Side-chain changes in an antibody Fv against a Timema Kazal-like domain

The surface that the binder covered was formed mainly by a loop near the target's N-terminus and one face of a neighbouring helix, a patch rich in cysteine, proline and other nonpolar residues. The target was a Kazal-like domain-containing protein from Timema, and the sequence used may be just one domain of it. All structures and all shifts in binding described here were computed, and none was checked by experiment.

Target sequence: MLSSSLCRGEGCPEICPSVWQPLCAGVGGVETRTFSNMCQMVAHNCNQEAALVKIKDGVCDKDIQT

Starting Fv: VH: EVQLVESGGGLVQPGGSLRLSCATSGYTFSSYGIHWMRQAPGKGLEWVAGIDLKKDTISHNQRFMDRFTISVDKSTSTAYMQMNSLRAEDTAVYYCAREYPSGKGYYFRRLDVWGQGTLVTVSS VL: DIQMTQSPSSLSASVGDRVTITCRASQDIDFRLNWYQQKPGKAPKLLIYYTFFLQSGVPSRFSGSGSGTDYTLTISSLQPEDFATYYCQQVYSSPYTFGQGTKVEIK

Folding the sequences together gives this model.
Amino acid sequence: MLSSSLCRGEGCPEICPSVWQPLCAGVGGVETRTFSNMCQMVAHNCNQEAALVKIKDGVCDKDIQT
Amino acid sequence: EVQLVESGGGLVQPGGSLRLSCATSGYTFSSYGIHWMRQAPGKGLEWVAGIDLKKDTISHNQRFMDRFTISVDKSTSTAYMQMNSLRAEDTAVYYCAREYPSGKGYYFRRLDVWGQGTLVTVSS
Amino acid sequence: DIQMTQSPSSLSASVGDRVTITCRASQDIDFRLNWYQQKPGKAPKLLIYYTFFLQSGVPSRFSGSGSGTDYTLTISSLQPEDFATYYCQQVYSSPYTFGQGTKVEIK
């Protein structure tokens, strides 16, 4: 997965397509957050120097408990 | 406005040489890369070579390495490609393009601005 | 060298159609794939980089997907200005090879 530890924010992508293909991401198998698509997760990791990975397709369990 | 303008193309006989120029403007030349591509008439794109001006590193397609060399002049913000021992199969439009940007962090390498191309015709 | 194989080589479509173009790499390229559009007599124009991201000024009907060796460019509703040839390029390792192109023509 992408790492942005060397140059936060600089050169990070800005525009993702407006497609709904959600995924649940996290670290070590622990669900952290839902992204609307893979592009959004990659952009988040770049801008926040995060290392979230896809755990599963679809929303995280915590985001469908209503 | 970011611009790249190729020049130096023309008609040359087999075995001849040409030097192509890529004049750049509208951005900080030394902070980006420059790549050369070619496209034979009616054919697809082929990557020839590139230079990362921030790291001063050059990469070549080994198919052309013995005959084509790239260089830059930072004082004039111009890239060059010297083509020697030209053959009929080298007939193509040659493009230069800017690589967005070289540096630390994520490498979202891409050719974001292209020149209009310059035609090289190798014919006896 | 990493070979890039596009399919189809050409297609005919009507305005409004959903168009899908695929690009297969001879090895895993870890999302490092770009898409370009080229109209006759013009230089290529960057559409998408790193599989997913739209270049500034590119219409939202364009999207990219894929992983590993298999990548896809999708135009959700084809417009008259989209009739062009499309190329993928891997930027994983030198030489940074292009696919052979996919020509999208009016039906």
């Amino acid at each position: 997965m992408l790492s942005s530890s060397l140059c936060r924010g600089e050169g990070c992508p800005e525009i993702c397509p407006s497609v709904w293909q959600p995924l649940c991401a996290g670290v070590g198998g622990v669900e952290t957050r839902t992204f609307s698509n893979m592009c959004q997760m990659v952009a988040h990791n770049c801008n926040q120097e995060a290392a979230l990975v896809k755990i599963k397709d679809g929303v995280c369990d915590k985001d469908i408990q209503t | 406005e970011v611009q790249l303008v190729e020049s130096g193309g023309g008609l040359v006989q087999p075995g001849g040489s040409l030097r192509l120029s890529c004049a750049t403007s509208g951005y900080t030349f030394s902070s980006y890369g420059i790549h050369w591509m070619r496209q034979a008439p009616g054919k697809g794109l082929e990557w020839v070579a590139g230079i990362d001006l921030k790291k001063d590193t050059i990469s070549h397609n080994q198919r052309f390495m013995d005959r084509f060399t790239i260089s830059v002049d930072k004082s004039t913000s111009t890239a060059y490609m010297q083509m020697n021992s030209l053959r009929a199969e080298d007939t193509a439009v040659y493009y230069c393009a800017r690589e967005y940007p070289s540096g630390k962090g994520y490498y979202f390498r891409r050719l974001d601005v292209w020149g209009q191309g310059t035609l090289v015709t190798v014919s006896s | 060298d990493i070979q890039m194989t596009q399919s189809p080589s050409s297609l005919s479509a009507s305005v409004g159609d959903r168009v899908t173009i695929t690009c297969r790499a001879s090895q895993d390229i870890d999302f490092r794939l770009n898409w370009y559009q080229q109209k006759p007599g013009k230089a290529p124009k960057l559409l998408i980089y790193y599989t997913f991201f739209l270049q500034s000024g590119v219409p939202s009907r364009f999207s990219g997907s894929g992983s590993g060796t298999d990548y896809t460019l999708t135009i959700s509703s084809l417009q008259p200005e989209d009739f062009a040839t499309y190329y993928c390029q891997q930027v994983y390792s030198s030489p940074y090879t292009f696919g052979q192109g996919t020509k999208v023509e009016i039906k």

Numbering runs sequentially along each chain, without an antibody numbering scheme. At the start, VH Y106 and F108 in CDR-H3 both touched target C46, with Y106 also reaching N45 and F108 reaching L2 and P13. VL CDR-L2 spanned the target's loop (P13, I15, C16, P17) and helix (M38, C39, V42, A43), flanked by the framework residues VL Y49 and S63. Each candidate carried one change and was compared with the parent sequence, meaning the best design up to that point.

Candidate 1. VH G105H, in CDR-H3, was predicted to be beneficial. The glycine had made no stable contact, whereas histidine lay against target G9, G11, C12 and C46 and formed a hydrogen bond with the backbone of E10. Glycines leave the target's main chain exposed, which probably suited a flat ring with polar nitrogens. The binder also shifted on the target, so the gain may not have been purely local. This candidate became the parent sequence.

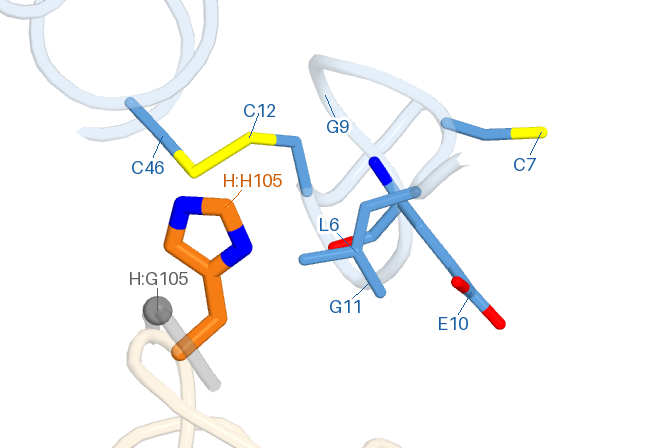
VH G105H beside target G9, E10, G11, C12 and C46, with the old side chain in gray, the new one in orange and target residues in blue. The close-ups each come from a single predicted structure, whose polar contacts are dashed; a bond that most other predictions lack is treated as absent in the text.

Candidate 2. VL F53I, in CDR-L2, was predicted to be harmful. Phenylalanine had bridged the target's loop and helix, touching P13, C16, C39, V42 and A43. Isoleucine reached only P13 and C39, and VL Y49 lost its hold on target P13 as well. The shorter, branched side chain apparently could not fill the same space, and phenylalanine stayed.

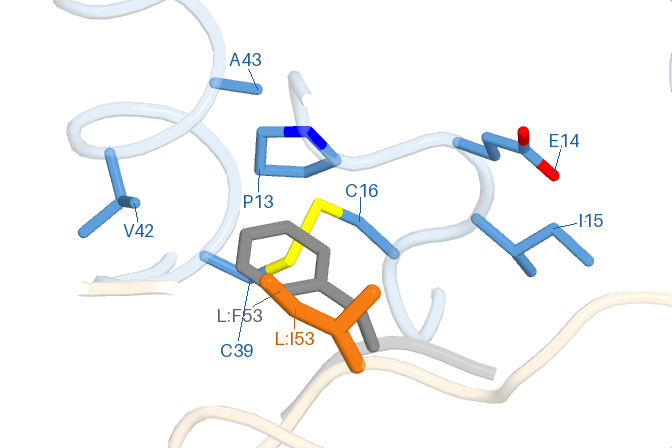
VL F53I with target P13, C16, C39, V42 and A43.

Candidate 3. For VH F108A, in CDR-H3, the predicted effect was strongly deleterious. In the parent sequence the phenyl ring rested on target P13, V42 and C46. With only a methyl group in its place, the binder could no longer be positioned with confidence. This suggested that the ring anchored CDR-H3 on that nonpolar patch, and the change was dropped.

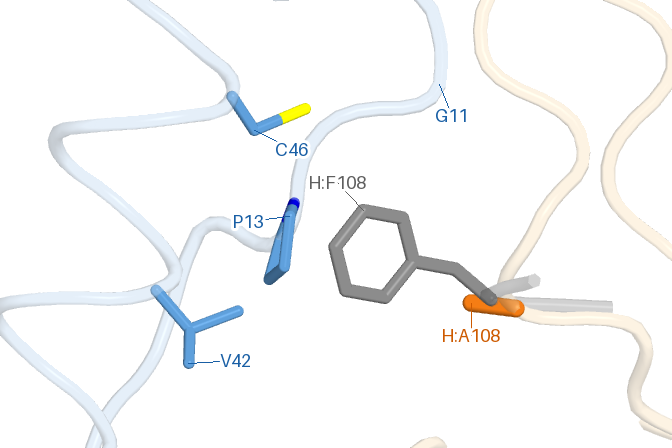
VH F108A with target P13, V42 and C46.

Candidate 4. VH Y32D, in CDR-H1, was predicted to be neutral. Tyrosine had formed a hydrogen bond with target E10, while aspartate, shorter and negatively charged like the glutamate, made no lasting contact. The bond seemed to be worth little, as is common for polar contacts that compete with water. The parent sequence was kept.

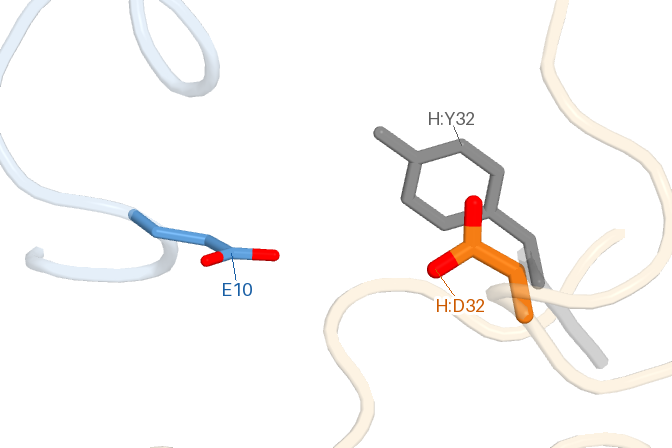
VH Y32D with target E10.

Candidate 5. The CDR-H3 change VH Y100W was predicted to be harmless, though no improvement. Tyrosine had lain against target G11, and the larger indole extended that contact to R8 and G9. There was evidently room for another aromatic ring, but covering more surface brought no clear benefit. Tyrosine was retained.

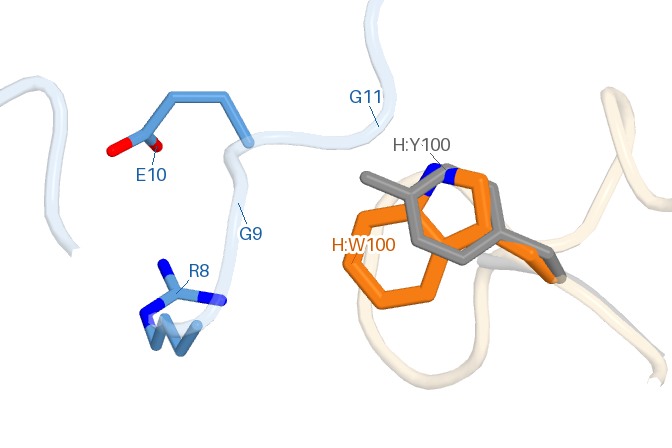
VH Y100W with target R8, G9 and G11.

Candidate 6. VH P101K, at the next CDR-H3 position, was predicted to be deleterious. Proline had sat against target G11, and the lysine version gave no reliable binding pose. Proline restricts the backbone, so its removal may have loosened the loop as well as removing a compact contact. The change was not kept.

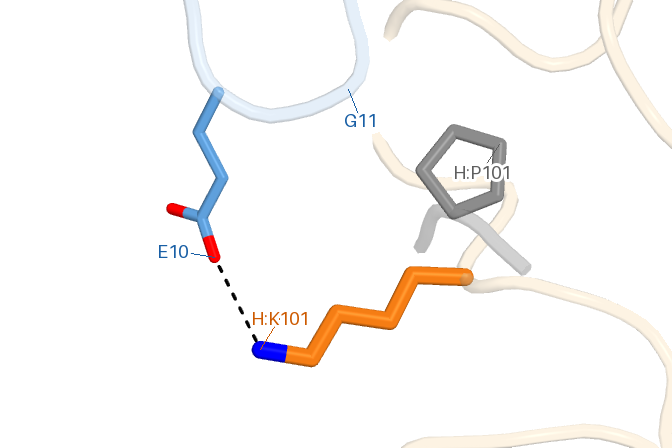
VH P101K with target E10 and G11.

Candidate 7. VH F108W was predicted to be harmful. Tryptophan touched target P13, V42 and C46, just as phenylalanine had, but VH H105 lost contact with target C12. The bulkier ring may have disturbed the neighbouring part of CDR-H3. Taken with the alanine result, this pointed to a site with a preferred size, and phenylalanine remained.

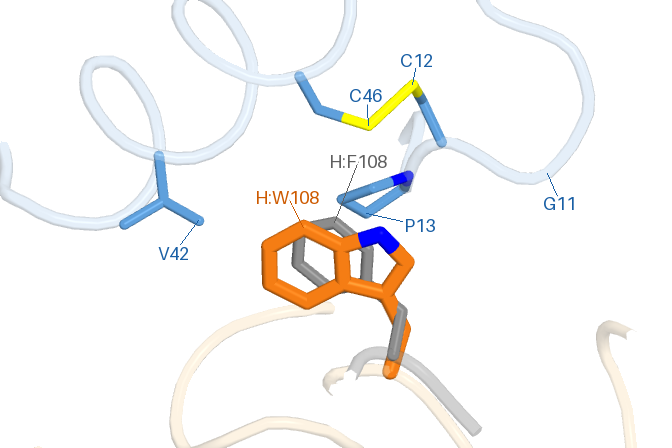
VH F108W with target C12, P13, V42 and C46.

Candidate 8. With VH P101D, the effect was predicted to be deleterious. Aspartate lost the contact that proline had made with target G11 and formed no stable replacement. Because lysine had also fared poorly, the sign of the charge was unlikely to be the main issue. Proline's rigidity and small nonpolar ring offered a better explanation, and it was left in place.

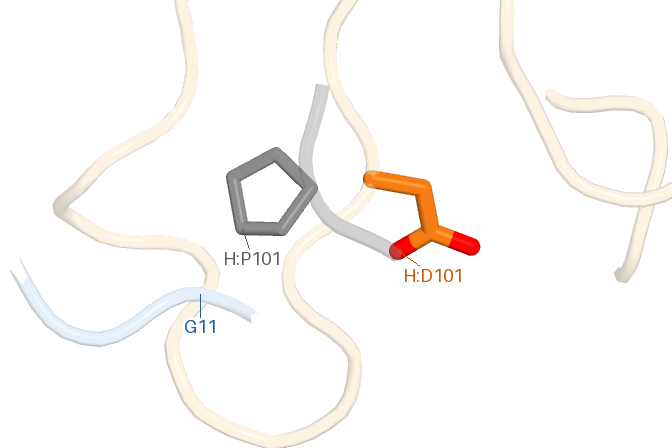
VH P101D with target G11.

Candidate 9. VL Y50I, in CDR-L2, was predicted to be harmful. Tyrosine had leaned on V42 in the target's helix, and with isoleucine the placement of the binder became uncertain. Isoleucine is normally a reasonable partner for valine, so the ring's reach or its support of nearby binder residues may have mattered more than hydrophobicity. The change was discarded.

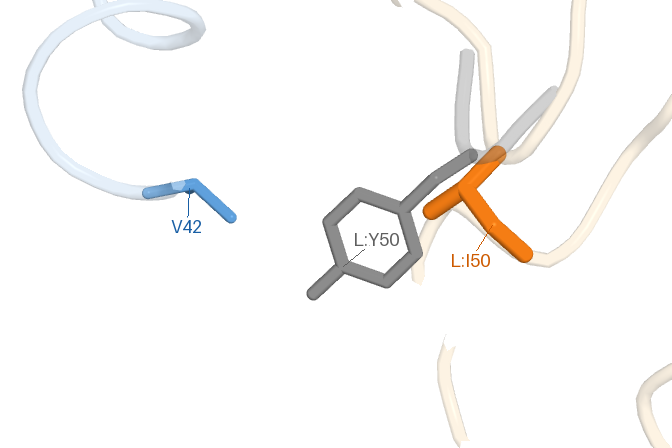
VL Y50I with target V42.

Candidate 10. VL L54F, also in CDR-L2, was predicted to be helpful. Leucine had touched target I15 and shared a main-chain hydrogen bond with it. Phenylalanine preserved this arrangement and also covered target C16 and P17. Aromatic rings pack well on proline and on cysteine sulfur, which plausibly outweighed the loss of a contact between VL F31 and target M38. This became the new parent sequence.

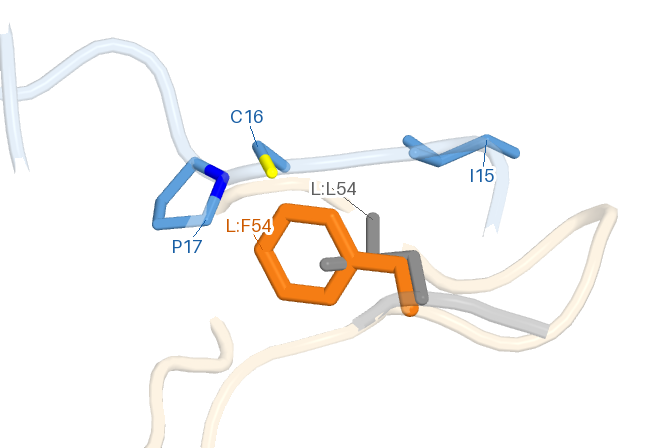
VL L54F with target I15, C16 and P17.

Candidate 11. VH F108S was predicted to be highly deleterious. Once the ring that had covered target P13, V42 and C46 was gone, no dependable pose emerged. Serine is small and polar, and presumably left the patch as poorly covered as alanine had. The parent sequence stood.

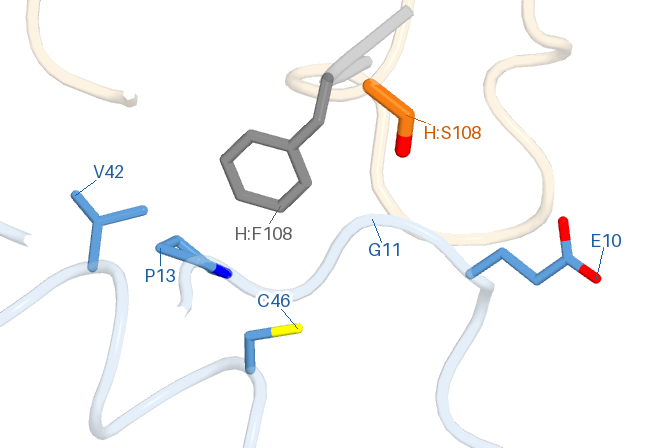
VH F108S with target P13, V42 and C46.

Candidate 12. VH F108P was predicted to be severely harmful. The phenyl contact with target P13, V42 and C46 again gave way to a complex that could not be modelled confidently. Proline is nonpolar but short, and it may also have bent CDR-H3. Lack of reach was the simplest explanation common to proline, serine and alanine, and the change was rejected.

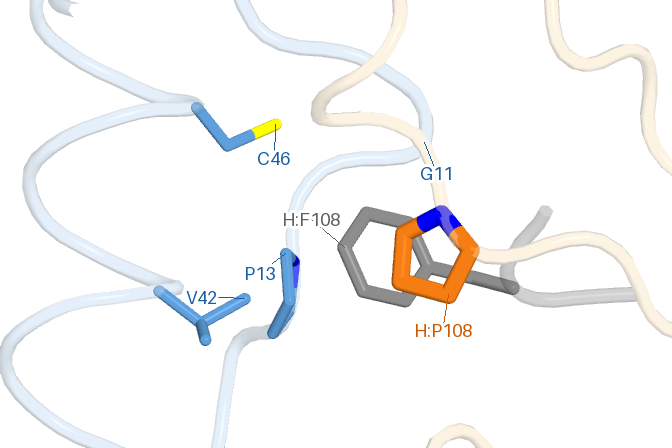
VH F108P with target P13, V42 and C46.

Candidate 13. The charge reversal VH K104D, in CDR-H3, was predicted to be deleterious. Lysine had formed a salt bridge with target E49, and aspartate had no persistent contact. The change probably replaced attraction to the glutamate with some repulsion, although a single variant could not separate these effects. Lysine was kept.

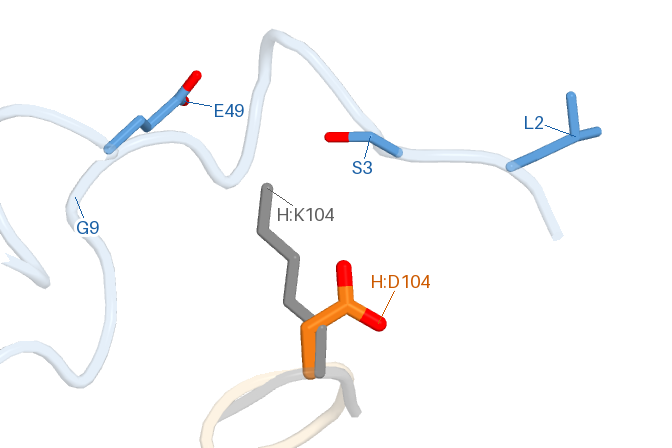
VH K104D with target G9 and E49.

Candidate 14. VH Y100R was predicted to be harmful. In this parent sequence, tyrosine lay on target G11 and hydrogen-bonded to its backbone, whereas arginine did not settle on the target. VH P101 and H105 also lost contact with G11, and VL F54 with target C16. Since tryptophan had been tolerated, an aromatic ring here seemed to help seat the surrounding interface. Tyrosine stayed.

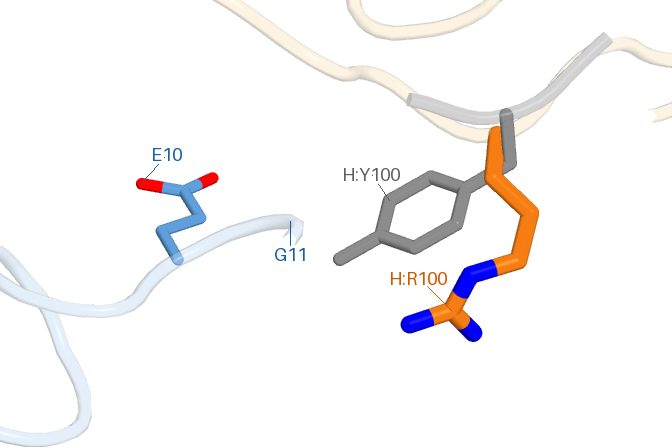
VH Y100R with target E10 and G11.

Candidate 15. VL F53Y was predicted to be deleterious. Tyrosine matched phenylalanine's contacts with target P13, C16, C39, V42 and A43, and added hydrogen bonds to the backbone of C39 and A43. The contacts alone did not explain the result. Possibly, burying a hydroxyl in this nonpolar site cost more than the bonds returned. The change was not carried forward.

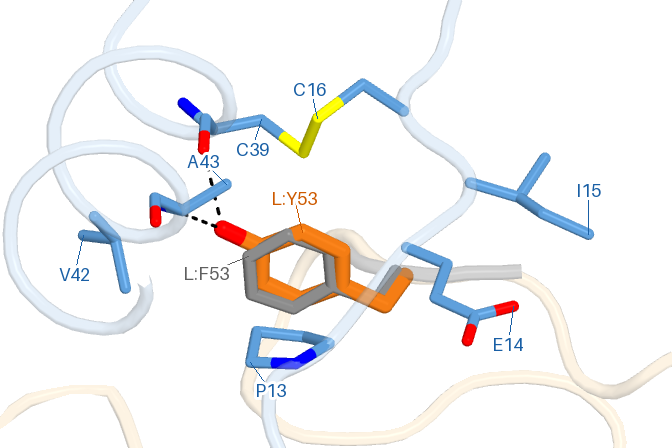
VL F53Y with target P13, C16, C39, V42 and A43.

Candidate 16. For VH R110S, in CDR-H3, the prediction was a harmful effect. Arginine had only grazed target G11, and serine made no stable contact. So slight a contact hardly accounted for the outcome. The arginine may have helped shape CDR-H3 or complemented nearby acidic residues of the target, and it was retained.

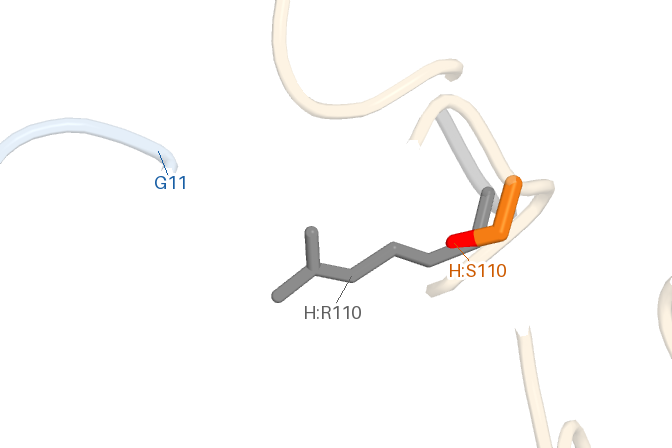
VH R110S with target G11.

Candidate 17. VL Y49I, in the framework beside CDR-L2, was predicted to be strongly beneficial. Isoleucine touched target P13, as tyrosine had, and the differences appeared elsewhere. VH R110 gained a hydrogen bond to the backbone of target G11, while VH H105 lost its contact with that glycine. The smaller side chain may have let CDR-H3 settle more favorably, though the contacts only partly explained so large a gain. This candidate took over as the parent sequence.

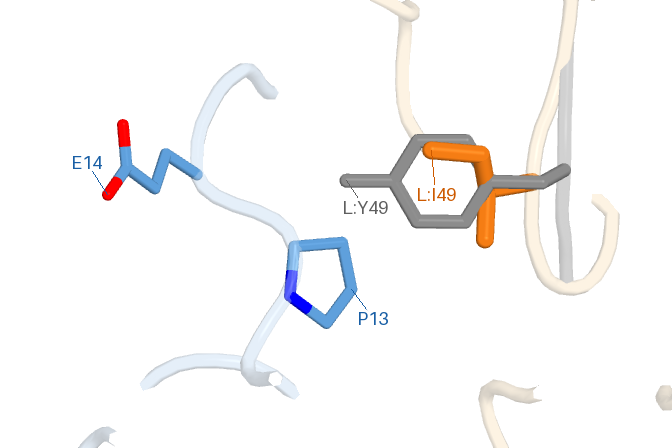
VL Y49I with target P13 and E14.

Candidate 18. VL F52W, in CDR-L2, was predicted to be neutral. Phenylalanine had covered target M38 and C39, and tryptophan reached V42 as well. That valine was already contacted by VL Y50, VL F53 and VH F108, so further coverage may have had little to add. The parent sequence was unchanged.

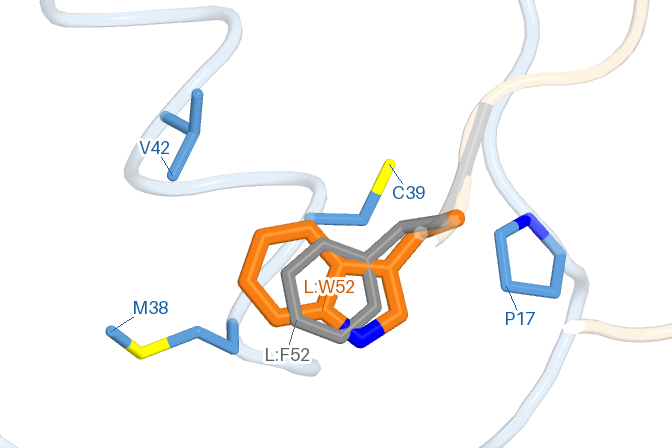
VL F52W with target M38, C39 and V42.

The best design overall was candidate 17, which combined VH G105H, VL L54F and VL Y49I. It was predicted to bind far better than the starting Fv, and its interface was modelled with confidence.

Final Fv: VH: EVQLVESGGGLVQPGGSLRLSCATSGYTFSSYGIHWMRQAPGKGLEWVAGIDLKKDTISHNQRFMDRFTISVDKSTSTAYMQMNSLRAEDTAVYYCAREYPSGKHYYFRRLDVWGQGTLVTVSS VL: DIQMTQSPSSLSASVGDRVTITCRASQDIDFRLNWYQQKPGKAPKLLIIYTFFFQSGVPSRFSGSGSGTDYTLTISSLQPEDFATYYCQQVYSSPYTFGQGTKVEIK

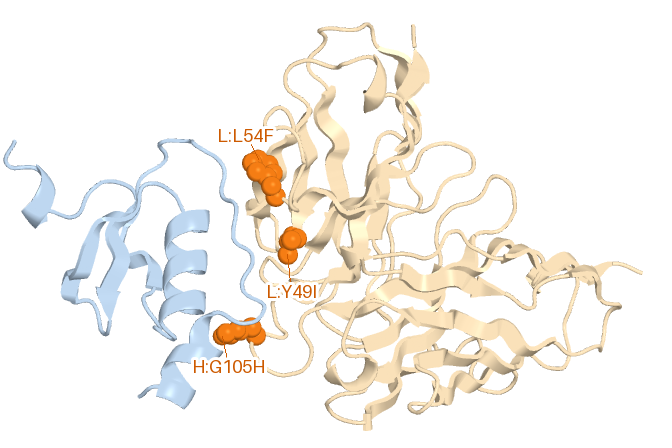
The whole final complex, with the target in pale blue, the binder in pale orange and the side chains that differ from the start as orange spheres.

The predictions favored a binder that covered the nonpolar surface between the target's loop and helix with closely fitting rings. Phenylalanine was preferred at VH 108, over target P13, V42 and C46, and at VL 53, over P13, C16, C39, V42 and A43. Around this core, they favored tyrosine at VL 50 for target V42, phenylalanine at VL 54 for I15 to P17, and either phenylalanine or tryptophan at VL 52 for M38 and C39. At VL 49, beside target P13, isoleucine did much better than tyrosine.

Along target G9 to C12, the predictions favored side chains that could lie against exposed backbone or hydrogen-bond to it: an aromatic ring at VH 100, proline at VH 101, histidine at VH 105 and arginine at VH 110. Lysine at VH 104 suited target E49.

They argued most strongly against a small residue at VH 108. They also disfavored tryptophan there, isoleucine at VL 50 or 53, an added hydroxyl at VL 53, arginine at VH 100, either charge at VH 101, aspartate at VH 104 and serine at VH 110. Extra contacts or hydrogen bonds were not enough to improve predicted binding, and size and polarity appeared to need matching to each site.